# Designing a minibinder for a bacterial NERD domain protein

Our target is a bacterial NERD domain-containing protein: MDAFEHVVAGIHDRQGYWTAISHKVPLTAKDKAEIGRISSPRWEIDVIAYKPTENVVKAIECKSYLDSPGVARRGFEGGKNLKLFNEPVLRHVVLSRLLQSLKESGAILPNASVQLCLAAGRMVTKHRPWVEEHFAKSGWELITPEDIRQRIVAMADGGYENSIEAVTAKMLLRNQKVL

We start from this 77-residue minibinder: DDDFDGMSLADQVRVYAYHLLRFARSLGDAEAAVRIRRLVKDDPRAFLRLVRRAQRENPGASNSSFARYFLPRIRAQ

The binder's first helix lies along target residues S105 to P110 and reaches P52 and W18. Its fourth helix and the preceding loop meet target D13 to W18 and E161. Every structure and effect we discuss is a computer prediction, and none is measured. Each trial is compared with the parent sequence, the best design so far.

## Trial 1: S62K

We begin in the loop before helix 4, where S62 rests against target D13 and R14 and hydrogen bonds to E161. With lysine here, predicted binding is reduced. K62 forms a salt bridge with E161 but also brings its positive charge close to target R14, and that repulsion may outweigh the attraction. We keep serine.

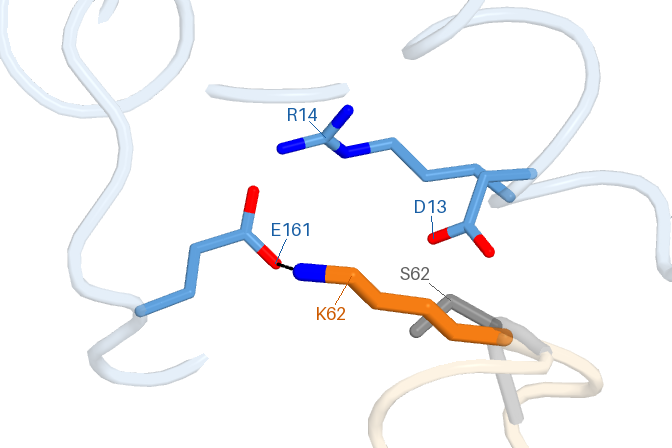
S62K beside target D13, R14 and E161, with the old side chain gray, the new one orange and target residues blue. In every panel, a dashed line is a polar contact in that particular model; the description keeps to bonds found in a majority of the models.

## Trial 2: M7Y

M7, in the opening loop, makes no lasting contact with the target. Tyrosine brings a predicted gain. Its ring lies against target L109 and P110, and it hydrogen bonds to N55, while the backbone of binder N63 gains a bond to target D13. Covering more of this nonpolar patch probably helps. M7Y joins the parent sequence.

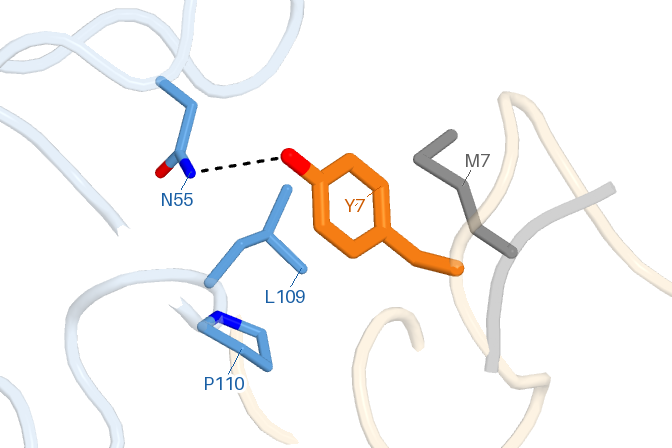
M7Y with target N55, L109 and P110.

## Trial 3: Y7R

Now we swap that tyrosine, with its contacts to N55, L109 and P110, for arginine. Predicted binding is essentially unchanged. R7 retains only the contact with target L109, so reaching that leucine may be what matters, and arginine's long aliphatic stem can do it. Tyrosine stays.

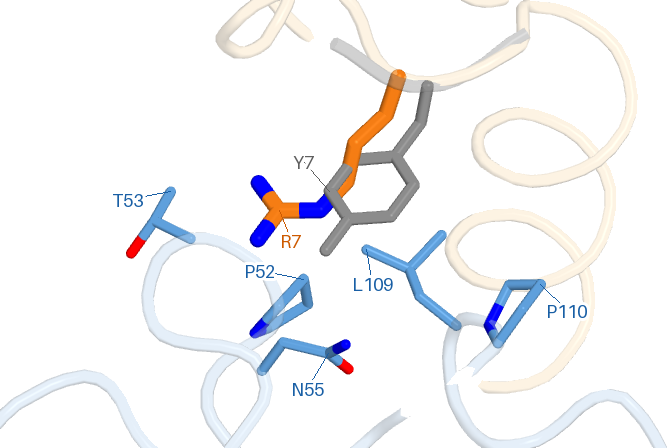
Y7R with target P52, T53, N55, L109 and P110.

## Trial 4: Q12E

Q12, in helix 1, only grazes target L109. Glutamate leaves predicted affinity about where it was, and it too just brushes L109. Both hydrogen bonds gained in trial 2 disappear, again suggesting that they contribute little. We keep Q12.

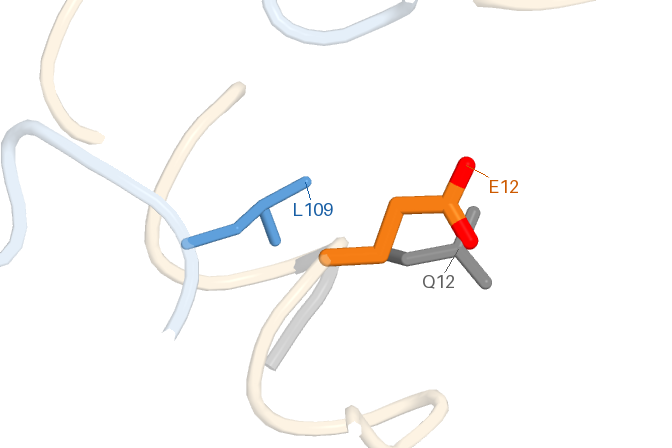
Q12E near target L109.

## Trial 5: V15Q, Y18W, S64N, F66L

In helix 1, V15 sits against target A107, I108 and L109, and Y18 covers S105 to A107. In helix 4, S64 hydrogen bonds to target D13 and F66 touches W18. Changing all four makes the design far less likely to bind, by the model.

Q15 leaves A107 while gaining contact with P52 and a backbone bond to G106. The new tryptophan adds a bond to S105, N64 still holds D13, and L66 loses the target. A polar amide in valine's nonpolar niche is a plausible cause, but we cannot separate the mutations. None is kept.

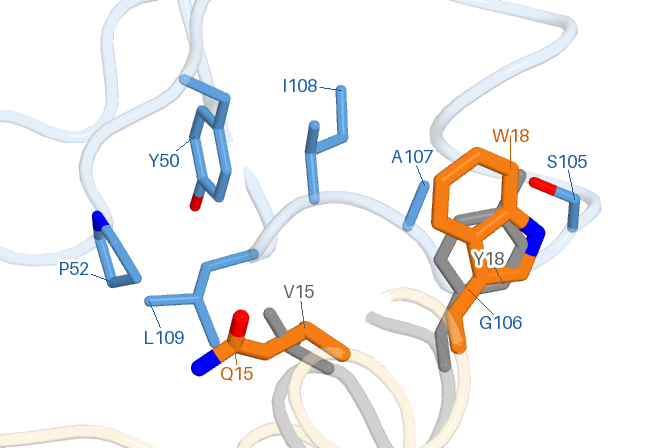
V15Q and Y18W with target Y50, P52 and S105 to L109.

## Trial 6: Y16F, Y18F, F23E, N63Y

Along helix 1, Y16 touches target P52, Y18 covers S105 to A107, and F23 meets W18. N63, starting helix 4, bonds through its backbone to target D13 and lies against G16 to W18. Together, these mutations give a predicted loss.

The new phenylalanines preserve their contacts, and Y63 preserves most. But E23 does not engage target W18, and binder L20, F66 and A67 lose it too. Uncovering that tryptophan may explain the result, whichever mutation causes it. The parent sequence stands.

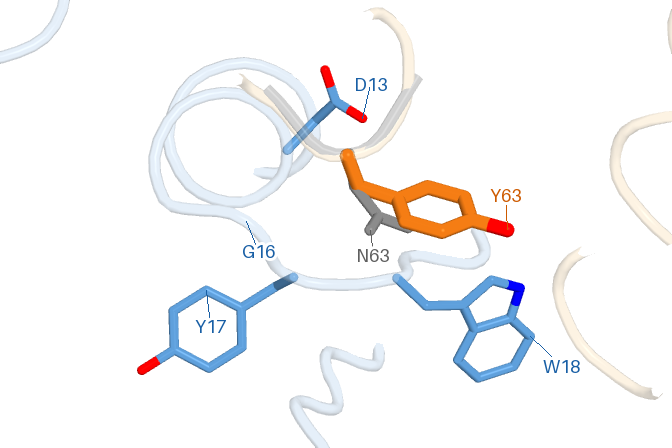
N63Y with target D13, G16, Y17 and W18.

## Trial 7: D11Q, L20F, R22H, A67G

In helix 1, D11 rests on target P110, L20 meets W18, and R22 skims T19 and A20. A67 meets W18 from helix 4. With all four replaced, predicted affinity decreases sharply.

Q11 and F20 keep their partners, but H22, G67 and the unchanged F66 come away from the target. Glycine may loosen helix 4, or phenylalanine may fit poorly against W18, though neither is tested alone. We discard the set.

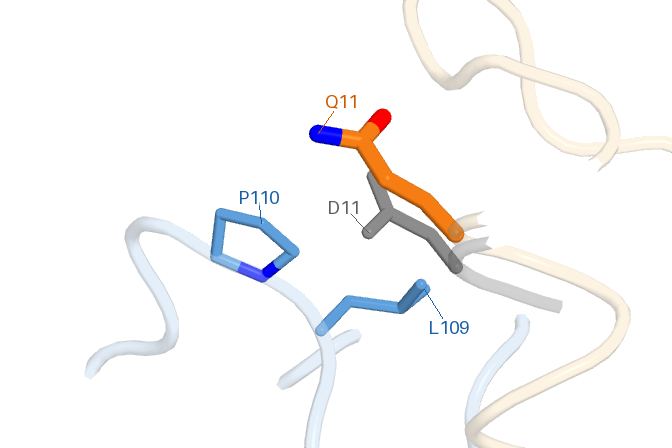
D11Q with target L109 and P110.

## Trial 8: N63Q

We return to N63, with its backbone bonds to target D13 and its contacts with G16, Y17 and W18. Glutamine makes the design more likely to bind, by the model. Q63 keeps those contacts and one of the D13 bonds, and adds a hydrogen bond to the backbone of G16. The extra methylene probably puts its amide within reach. We carry N63Q forward.

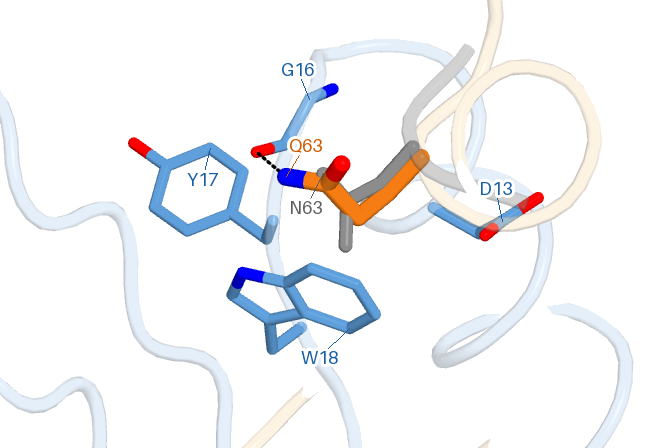
N63Q with target D13, G16, Y17 and W18.

## Trial 9: Q77V

Q77, the binder's C-terminal residue, lies away from the target. Valine makes no real difference to predicted binding. It finds no partner either, so its nonpolar surface seems to have nothing to offer here. Q77 remains.

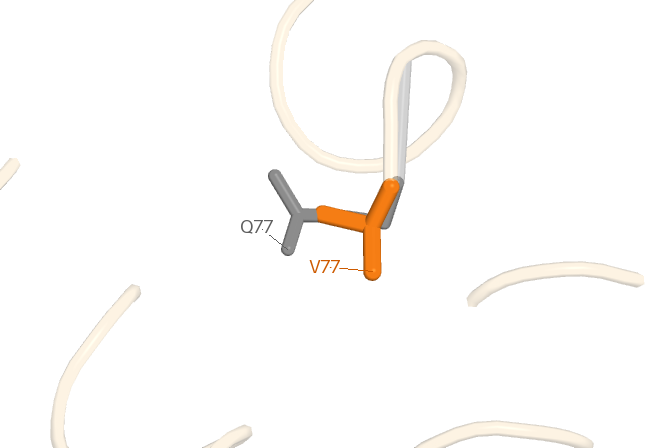
Q77V, with no target residue close enough to draw.

## Trial 10: R35A

R35 sits in helix 2, clear of the interface. Trimming it to alanine gives neither a predicted gain nor a loss. A35 is also out of contact, and the positive charge appears dispensable. The parent sequence keeps arginine.

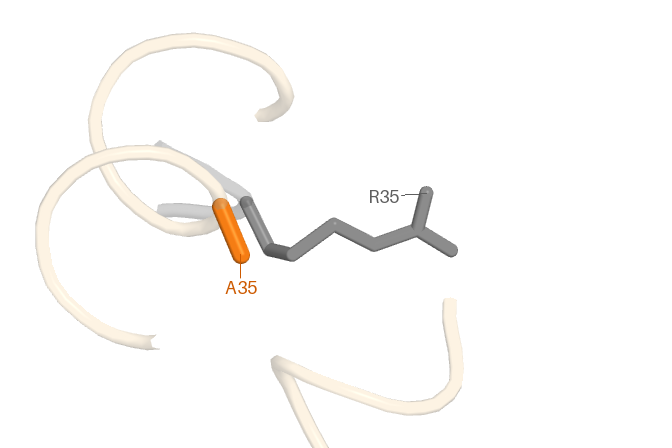
R35A, with no target residue in range.

## Trial 11: Q55R

Q55, in helix 3, has no regular partner on the target. With arginine, predicted affinity holds steady. R55 stays out of contact, and although binder D3 now touches target T53, this brings no apparent benefit. We keep Q55.

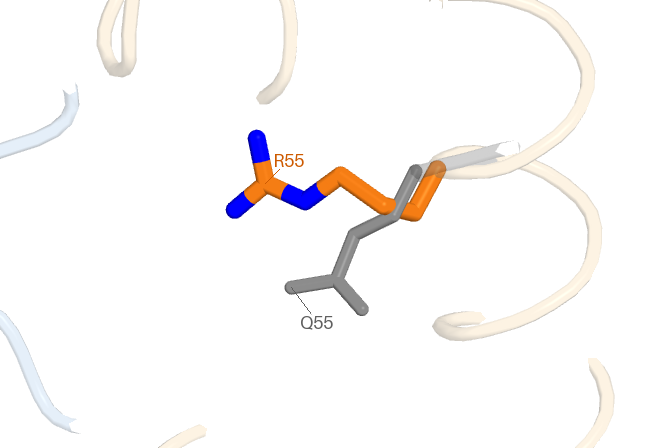
Q55R, with no target residue nearby to show.

## Trial 12: Y16L, L27V, A61R, S65A

In helix 1, Y16 touches target P52, while L27 has no target partner. Loop residue A61 grazes target R14, and S65 in helix 4 hydrogen bonds to E161. With these four mutations, predicted binding is improved.

None of the new side chains holds a steady contact, and binder F66 slips off target W18. Binder R14, however, gains a hydrogen bond to the backbone of target I108. Helix 1 may be seated better, but the contacts do not clearly explain the gain or single out a mutation. All four enter the parent sequence.

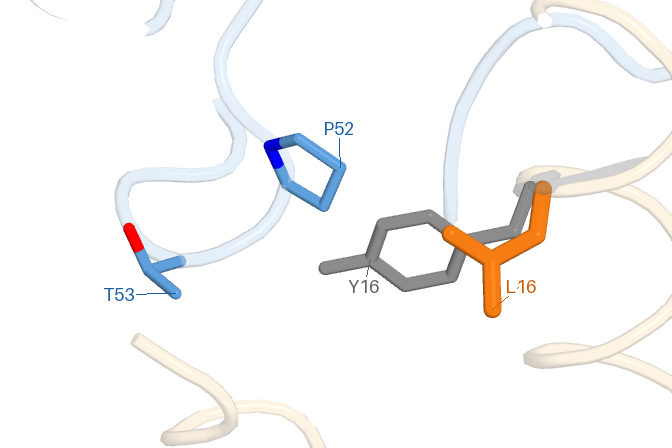
Y16L with target P52 and T53.

## Trial 13: D1E, D11I, L20A, F23Y

D1, at the N-terminus, brushes target T53. In helix 1, D11 rests on P110, L20 meets W18, and F23 now only skims W18. The combination produces a large predicted loss.

I11 and A20 make only glancing contacts, and E1 and Y23 make none that last. Binder Y7, R14 and V15 also lose their links to target N55, I108 and A107, respectively, suggesting a looser fit along helix 1. As in trial 7, positions 11 and 20 both change, which makes them suspects without proving either responsible. We keep none of these.

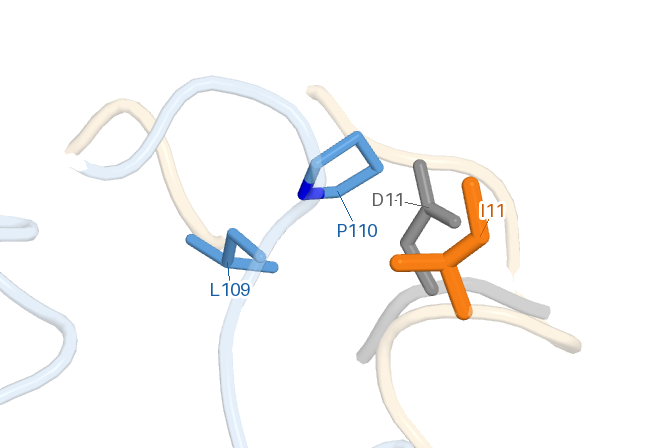
D11I with target L109 and P110.

## Trial 14: F4I

F4, in the opening loop, lies against target P52 and L109. Predicted binding is much the same with isoleucine. I4 keeps both contacts and adds T53, so either an aromatic or a branched nonpolar side chain seems to serve. F4 stays.

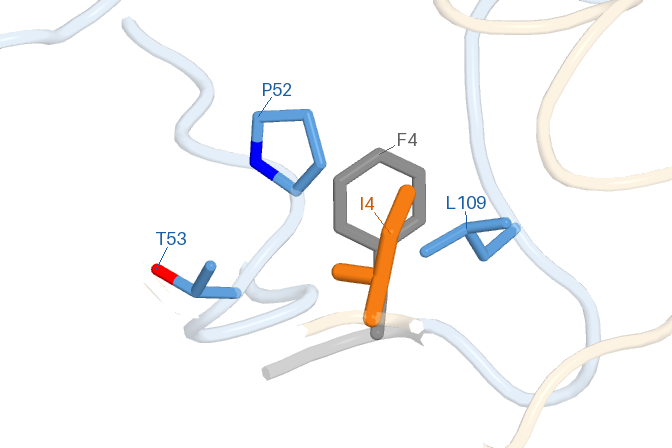
F4I with target P52, T53 and L109.

## Trial 15: R22V

In the current parent sequence, R22 reaches from helix 1 to hydrogen bond with the backbone of target T19. Valine leaves the design about as likely to bind, by the model. V22 loses that bond, while binder F66 regains target W18. The bond may be worth little, or the two changes may offset each other. We retain R22.

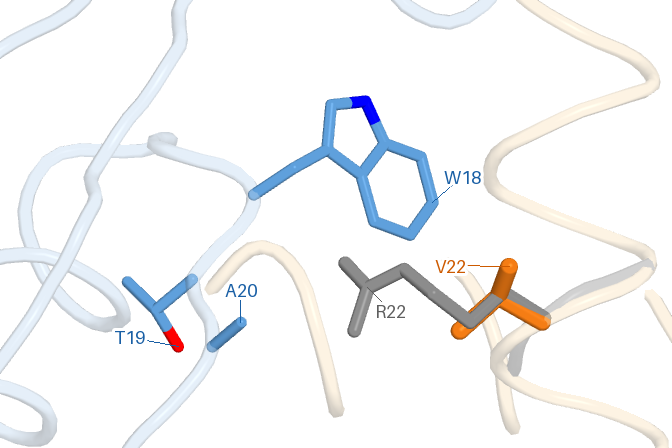
R22V with target W18, T19 and A20.

## Trial 16: D3H

D3, in the opening loop, touches target T53. With histidine, predicted affinity hardly moves. H3 leaves the target, binder R14 loses its bond to I108, and F66 returns to W18. The T53 contact looks optional, and the result cautions us against crediting the I108 bond for trial 12. D3 is kept.

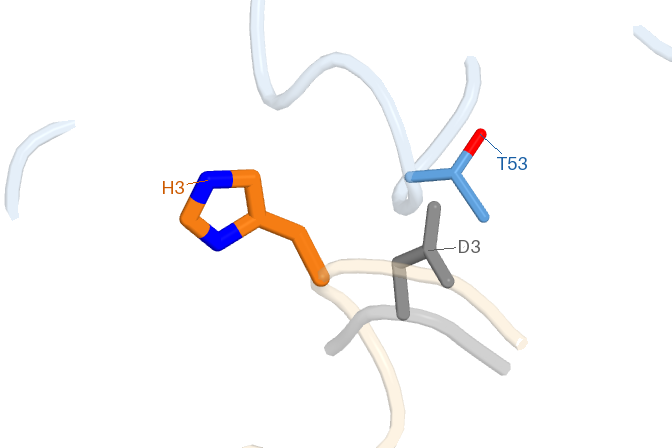
D3H near target T53.

## What this target wants from a binder

The best design carries M7Y, Y16L, L27V, A61R, N63Q and S65A. The model is confident in its interface and rates it far more likely to bind than the starting design.

Its sequence is: DDDFDGYSLADQVRVLAYHLLRFARSVGDAEAAVRIRRLVKDDPRAFLRLVRRAQRENPGRSQSAFARYFLPRIRAQ

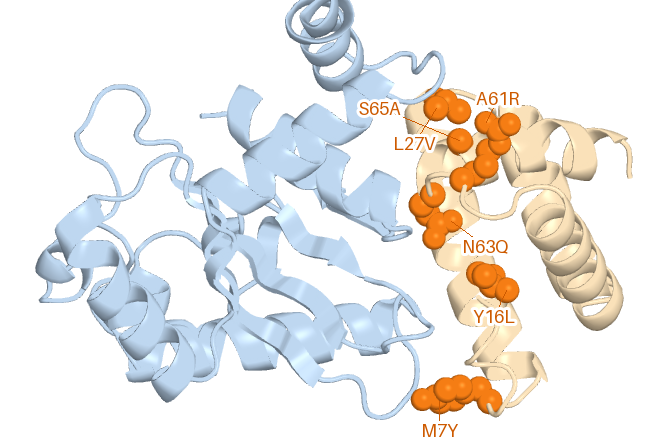
The final complex, with the target pale blue, the binder pale orange and side chains that differ from the start as orange spheres.

The predictions favor covering the target's nonpolar surface around P52 and A107 to P110. That means a hydrophobic residue at binder position 4 and a side chain at 7 that reaches L109, such as tyrosine or arginine. D11, V15 and Y18 complete this face, although their mutations are tested only in groups.

Around target W18, the favored design keeps binder H19, L20 and A67 in contact, with H19 also bonding to the backbone of A107. Next door, the predictions prefer glutamine at 63, reaching the backbone of target G16, while S64 holds D13 and a small, neutral serine sits at 62.

They argue against lysine at 62, beside target R14, and more tentatively against a polar residue at 15 or changes that broadly uncover W18. Mutations away from the interface at 35, 55 and 77 make little predicted difference, and extra hydrogen bonds alone do not guarantee a predicted gain.